Student: The target is ribonuclease H from Paracoccaceae, and the binder is a minibinder.
Target sequence: MNKAMTAALPPVPTCIVIYTGSSCQTQSEVGGHAAILCRYIDGELAKRMDRTGGDAQTTNNRMDMVAVIEGLKQIKLDEALPIFIVCGAQIIVRGMTEWLPGWIAKGWCNGKGEKIGNVDLWQEIIELCNGLNVTFLHASGHSGGPLQEEAHRLAVKARGQRKTRNVKFIKGEPA
Starting binder sequence: MSKEEEDRNVKLLMRILRQFIRNAKFARKNINDPYLLKVFMEEFSNFFKAVGRSFKGSKFIDEYLEVLEEYLELLEEFEES

Tutor: Everything said here about structure and binding is computed, not measured: likely, but unverified, predictions from a structural model.

Student: With the starting design as the baseline, the first candidate is p.Gln19Thr + p.Asp33Ala, in the binder's helix 1 and a loop. What happens?

Tutor: It is expected to reduce affinity strongly, so the baseline stays. Binder Gln19 packs against target Gly131, and its side chain hydrogen-bonds to the backbone of target Leu132. Thr19 only grazes Leu132, and the whole pose shifts. Thr is shorter, so it probably cannot reach as far. Residue 33 has no steady target contact either way.

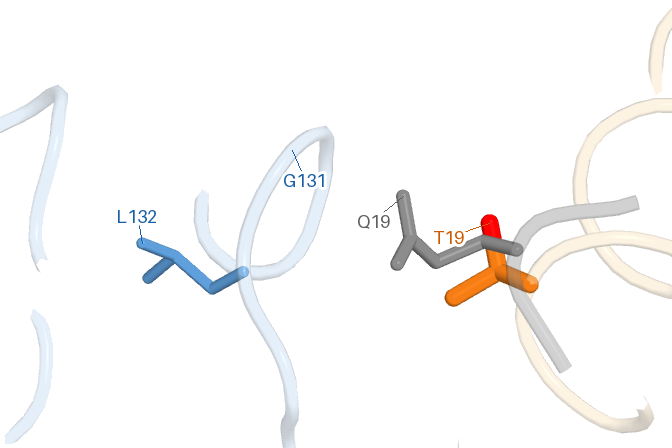
Close-up of p.Gln19Thr, with the old side chain in gray, the new one in orange and target residues Gly131 and Leu132 in blue. The close-ups each come from a single predicted structure, whose polar contacts are dashed; the description keeps to bonds found in a majority of the models.

Student: Next is p.Ile16Leu + p.Tyr35Glu + p.Glu43Gln, one mutation in helix 1 and two in helix 2.

Tutor: This candidate is predicted to bind better, and all three mutations enter the baseline. Binder Glu43 packs on target Thr97; Gln43 keeps that and adds a side-chain hydrogen bond to the backbone of target Phe136. Tyr35 gives up its packing on target His142, while Leu16 makes the same light contacts as Ile16, with target Leu100, Ile104 and Ile126. The neutral amide of Gln may suit this spot better than a charge, though the three mutations are not separated.

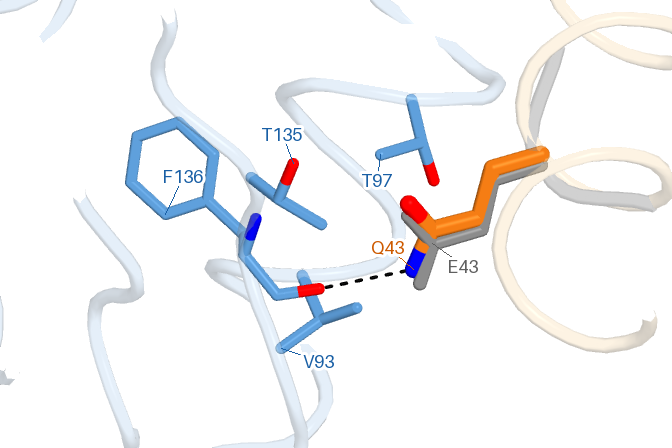
Close-up of p.Glu43Gln, with target residues Val93, Thr97, Thr135 and Phe136.

Student: What about p.Val51Ser + p.Ser54Ala, both in helix 2?

Tutor: Predicted affinity is higher, so both are carried forward. The contacts don't explain why. Binder Val51 packs on target Pro101, and Ser51 touches it only lightly. Ser54 brushes target Pro101 and Ala105; Ala54 keeps just the Ala105 contact.

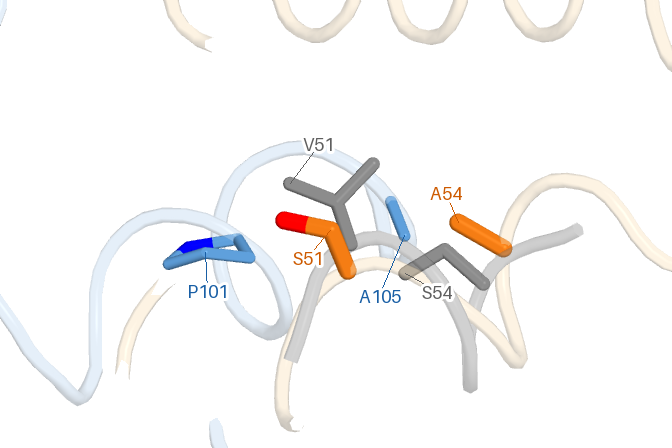
Close-up of p.Val51Ser + p.Ser54Ala, with target residues Pro101 and Ala105.

Student: The next candidate changes three binder asparagines: p.Asn9Ser + p.Asn23Val in helix 1, and p.Asn46Glu in helix 2.

Tutor: The predicted effect is negative, and the baseline is unchanged. Ser9 preserves what Asn9 does: a side-chain hydrogen bond to the backbone of target Ile104, plus packing on that residue. Val23 still packs on target Asn133, as Asn23 does. Glu46 keeps a light touch on target Thr97 but loses the one on Glu98. Nearby, binder Gln19 stops packing on target Gly131 and gains a hydrogen bond to the backbone of Cys129. One possible reason is that Val23 sets a nonpolar side chain against a polar Asn.

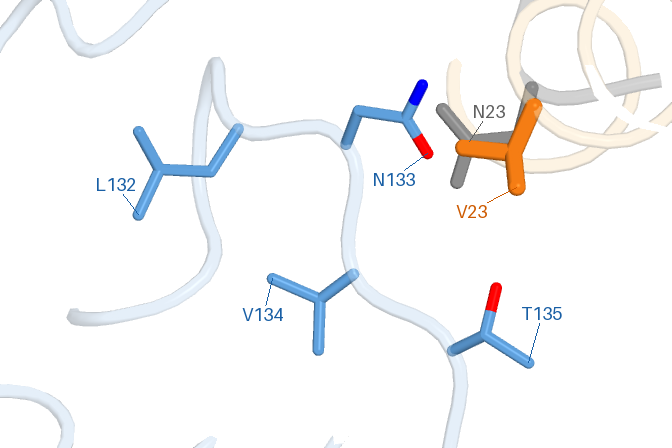
Close-up of p.Asn23Val, with target residues Leu132, Asn133, Val134 and Thr135.

Student: And p.Leu12Ala + p.Gln19Glu + p.Leu36Phe + p.Ala50Phe, two in each of the first two helices?

Tutor: Much worse binding is predicted, so none is kept. Binder Leu12 packs on target Ile104, whereas Ala12 has no steady contact, probably because it is too small. Glu19 hydrogen-bonds to the backbone of target Gly131 instead of Leu132, and loses its packing. Phe36 packs on target Pro11 and Leu137 just as Leu36 does, and Phe50 adds target Glu98 to the Pro101 contact of Ala50. The pose shifts, and binder Arg15 loses its salt bridge with target Glu127.

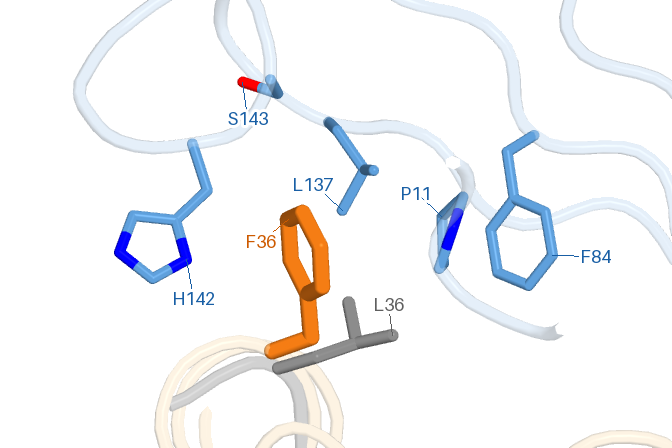
Close-up of p.Leu36Phe, with target residues Pro11, Phe84, Leu137, His142 and Ser143.

Student: Now p.Leu13Gln in helix 1, with p.Phe40Leu + p.Asn46Val + p.Ala50Gly in helix 2.

Tutor: This one is predicted to bind worse than the baseline, which stands. Yet several contacts grow. Binder Leu13 packs on target Pro101; Gln13 does too, adds Ile104, and hydrogen-bonds to the Pro101 backbone. Leu40 packs on target Thr135, which Phe40 only brushes, and Val46 packs on Glu98. Against that, Gly50 has no side chain to replace Ala50's packing on Pro101, a possible part of the loss. The pose also shifts, and binder Asn9 and Leu12 both lose their contacts with target Ile104.

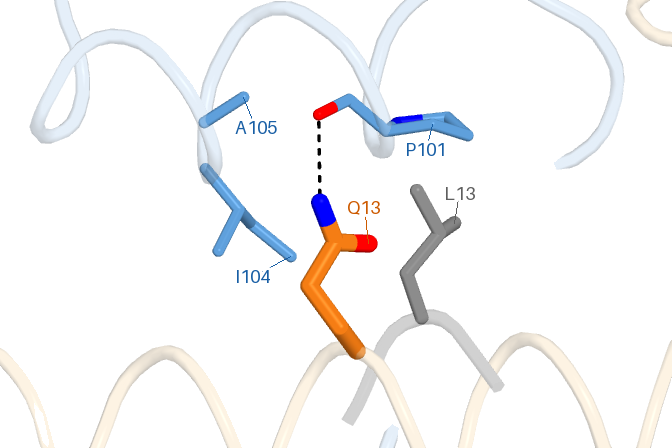
Close-up of p.Leu13Gln, with target residues Pro101, Ile104 and Ala105.

Student: How does p.Leu13Ala + p.Arg15Val + p.Phe47Ala fare, with two mutations in helix 1 and one in helix 2?

Tutor: Predicted affinity is far lower, and the baseline holds. Binder Phe47 packs on target Thr97 and Pro101 and shares a backbone-to-backbone hydrogen bond with Thr97. Ala47 loses that bond and barely reaches either residue, presumably because it is so much smaller. Ala13 swaps packing on Pro101 for a faint touch on Ile104. Val15 still packs on target Asn130 but loses Arg15's salt bridge with Glu127.

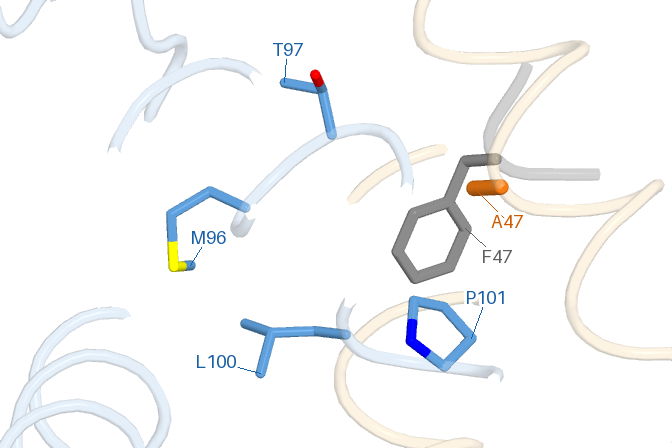
Close-up of p.Phe47Ala, with target residues Met96, Thr97, Leu100 and Pro101.

Student: Then p.Leu13Ile + p.Asn30Asp in helix 1, and p.Gln43Trp in helix 2?

Tutor: A large drop in affinity is expected; nothing is carried forward. Ile13 actually widens its packing from target Pro101 to Ile104 and Ala105, and Asp30 touches Val12 as lightly as Asn30. Trp43 packs on target Thr97 and Thr135 but loses Gln43's hydrogen bond to the Phe136 backbone. Binder Phe47 also loses its backbone bond with Thr97. The bulk of Trp may be crowding this area.

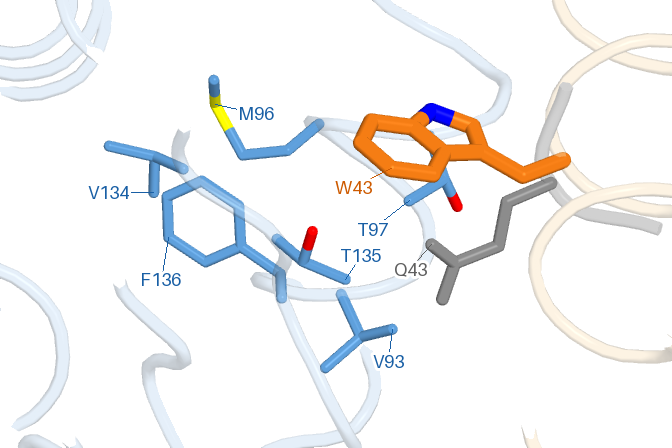
Close-up of p.Gln43Trp, with target residues Val93, Met96, Thr97, Val134, Thr135 and Phe136.

Student: The next candidate is p.Asn9Ile + p.Leu12Val in helix 1, with p.Gln43His + p.Phe47Ile in helix 2.

Tutor: It is predicted to bind much worse, so the baseline remains. Ile9 still packs on target Ile104 but loses the hydrogen bond to its backbone, as expected of a side chain with no polar group. Val12 only grazes Ile104 and Ile126. His43 packs on target Thr97 without the bond to the Phe136 backbone. Ile47 packs on Thr97 and Pro101 as Phe47 does, but without the backbone bond to Thr97.

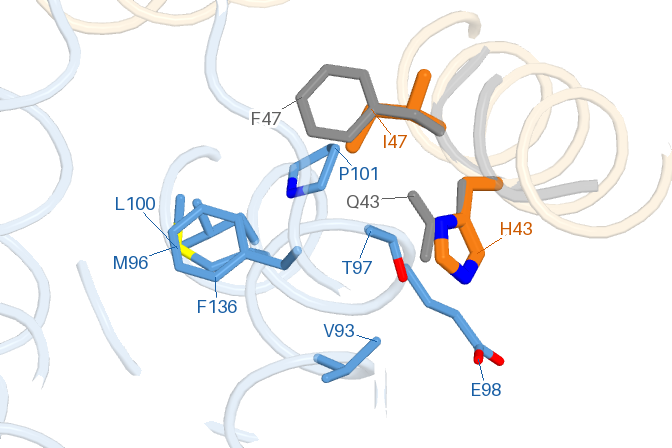
Close-up of p.Gln43His + p.Phe47Ile, with target residues Val93, Met96, Thr97, Glu98, Leu100, Pro101 and Phe136.

Student: What does p.Arg15Thr + p.Leu16Trp + p.Val39Leu do? The first two are in helix 1, the third in helix 2.

Tutor: The predicted effect is strongly negative, and the baseline is kept. Trp16 looks productive by itself: it packs on target Met96, Cys129 and Phe136 and hydrogen-bonds to the Met96 backbone, where Leu16 makes only light contacts. But binder Asn9 and Leu12 lose their contacts with target Ile104, perhaps displaced by so large a side chain. Thr15 packs on Asn130 but, being uncharged, cannot form the salt bridge with Glu127. Leu39 brushes target Leu137, as Val39 does.

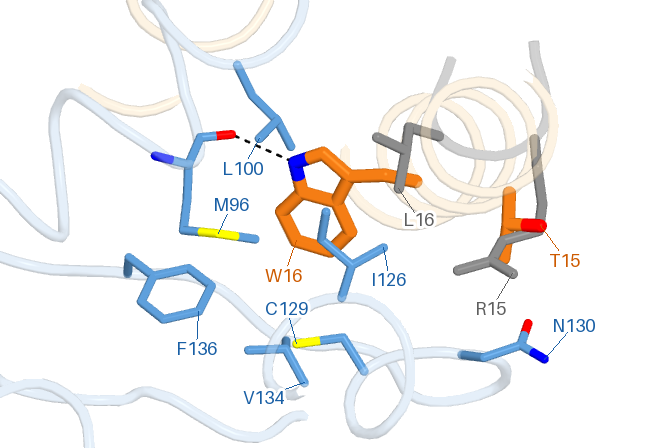
Close-up of p.Arg15Thr + p.Leu16Trp, with target residues Met96, Leu100, Ile126, Cys129, Asn130, Val134 and Phe136.

Student: And p.Leu13Ala in helix 1 with p.Phe40Met + p.Gln43Pro in helix 2?

Tutor: Affinity is predicted to fall sharply, leaving the baseline as it is. Pro43 still packs on target Thr97 but loses the hydrogen bond to the Phe136 backbone. Binder Phe47 loses both its packing on Thr97 and its backbone bond there. Proline is a poor fit inside a helix, which may be why the damage spreads. Ala13 only skims target Pro101 and Ile104, while Met40 gains packing on Thr135.

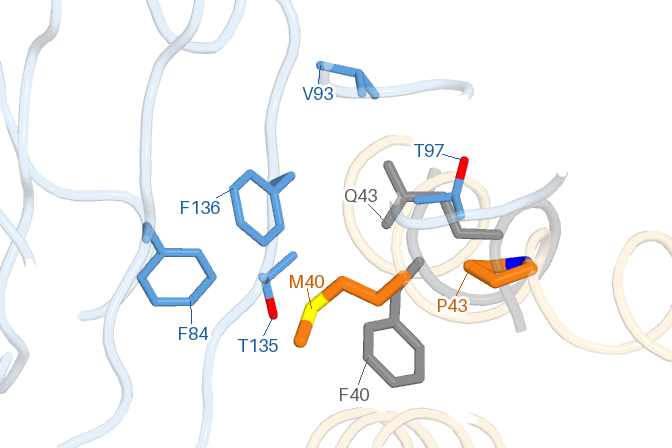
Close-up of p.Phe40Met + p.Gln43Pro, with target residues Phe84, Val93, Thr97, Thr135 and Phe136.

Student: Helix 1 again: p.Leu12Phe + p.Leu16Ala.

Tutor: Far weaker binding is predicted, so neither is adopted. Phe12 packs on target Ile126 instead of Ile104, perhaps because it is too bulky for Leu12's place. Ala16 loses the light contacts of Leu16 with Leu100, Ile104 and Ile126.

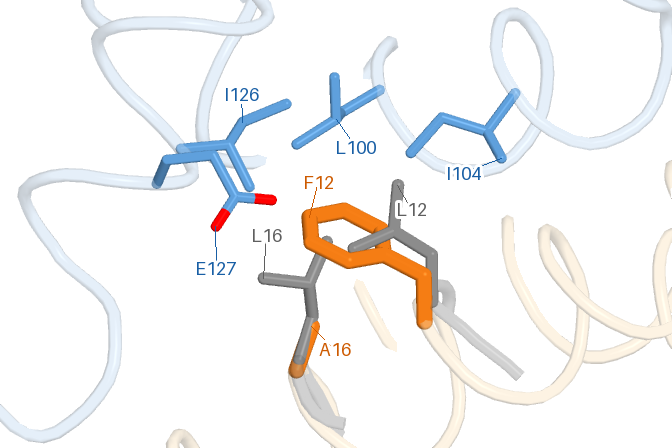
Close-up of p.Leu12Phe + p.Leu16Ala, with target residues Leu100, Ile104, Ile126 and Glu127.

Student: How about p.Ile31Val in a loop, p.Phe55Thr in helix 2 and p.Asp62Glu in helix 3?

Tutor: Predicted affinity is essentially unchanged, and the baseline is retained. Val31 touches target Val12 as lightly as Ile31 does, and residues 55 and 62 have no steady target contact before or after. Little changes where the mutations sit, which fits the flat result.

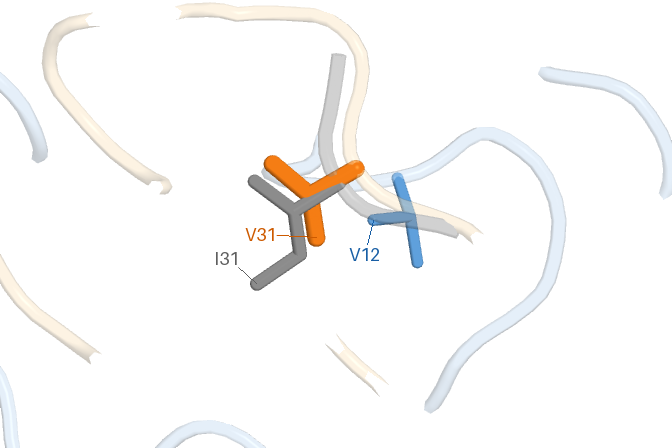
Close-up of p.Ile31Val, with target residue Val12.

Student: Now four in helix 1: p.Leu13Val + p.Met14Leu + p.Phe20Glu + p.Ala27Asn.

Tutor: This candidate is expected to enhance affinity, and all four mutations join the baseline. Val13 packs on target Ile104 as well as Pro101. Asn27 hydrogen-bonds to target Asn133, which Ala27 cannot do with its nonpolar side chain. Positions 14 and 20 make no steady target contact. Binder Asn23 gains a side-chain hydrogen bond to the Leu132 backbone, and Gln19 moves its own from there to Gly131. The new polar contact at 27 may help, but the gain belongs to the set.

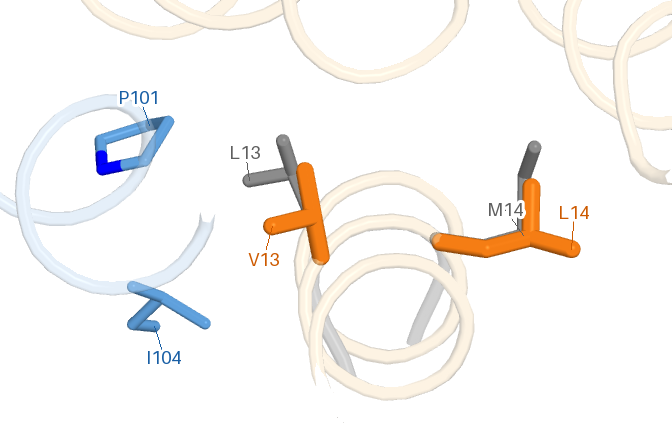
Close-up of p.Leu13Val + p.Met14Leu, with target residues Pro101 and Ile104.

Student: And p.Arg15His + p.Asn46His, in helices 1 and 2?

Tutor: No real change in affinity is predicted, so these are not carried forward. His15 gives up Arg15's salt bridge with target Glu127 and its packing on Asn130, but hydrogen-bonds to Asn130. His46 packs on target Glu98, which Asn46 barely meets, and binder Phe47 adds Leu100. Gains and losses may roughly cancel.

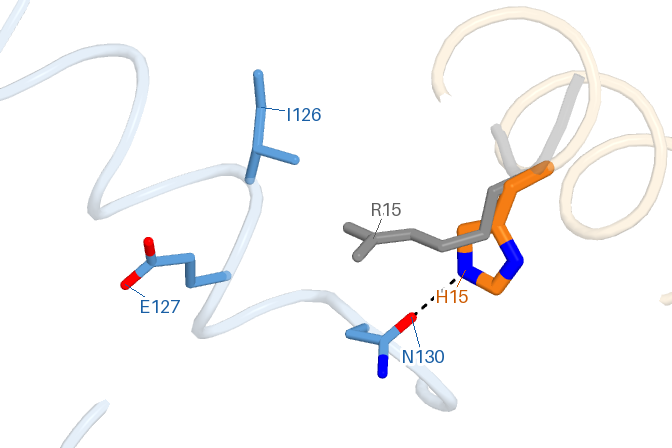
Close-up of p.Arg15His, with target residues Ile126, Glu127 and Asn130.

Student: So which design ends up best?

Tutor: The baseline with the mutations at 13, 14, 20 and 27, on top of those at 16, 35, 43, 51 and 54. Its predicted affinity is far higher than the starting design's.
Best binder sequence: MSKEEEDRNVKLVLRLLRQEIRNAKFNRKNINDPELLKVFMEQFSNFFKASGRAFKGSKFIDEYLEVLEEYLELLEEFEES

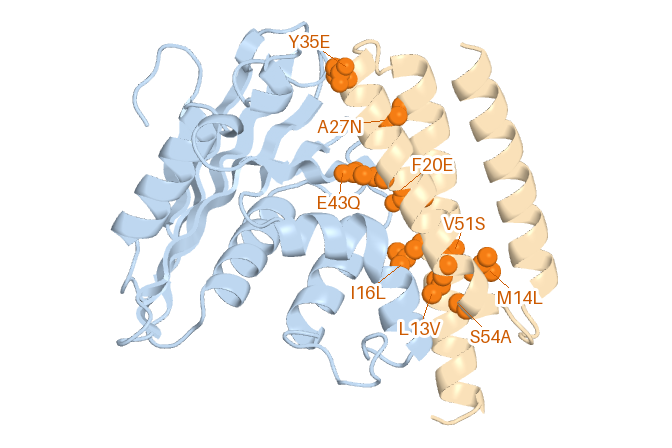
The whole complex, with the target in pale blue, the binder in pale orange and the side chains that differ from the start as orange spheres.

Student: What does this target want from a binder?

Tutor: The predictions favor two helices with distinct jobs. On helix 1, nonpolar side chains of the right size meet target Pro101 and Ile104: Leu at 12 and Val at 13. Ala, Val and Phe at 12 all appear in much weaker candidates. Polar side chains then reach the target's backbone: Asn9 at Ile104, Gln19 at Gly131 and Asn23 at Leu132, with Asn27 bonding to Asn133. Arg15 pairs with Glu127; Val and Thr there come with large losses, but His does not, so the charge pair may not be essential.

On helix 2, Phe47 covers Thr97 and Pro101, and Gln43 bonds to the Phe136 backbone. Ala or Ile at 47, and Trp, His or Pro at 43, all come with large predicted losses. Small residues at 50 and 51 suit Pro101.

What to avoid is shrinking the nonpolar anchors, trading the bonding Asn and Gln for side chains that cannot do the same, or forcing in bulk, as with Trp at 16 or 43. New contacts alone are no guarantee of a gain. Most mutations were tried in groups, so these are leanings, not proofs for single positions.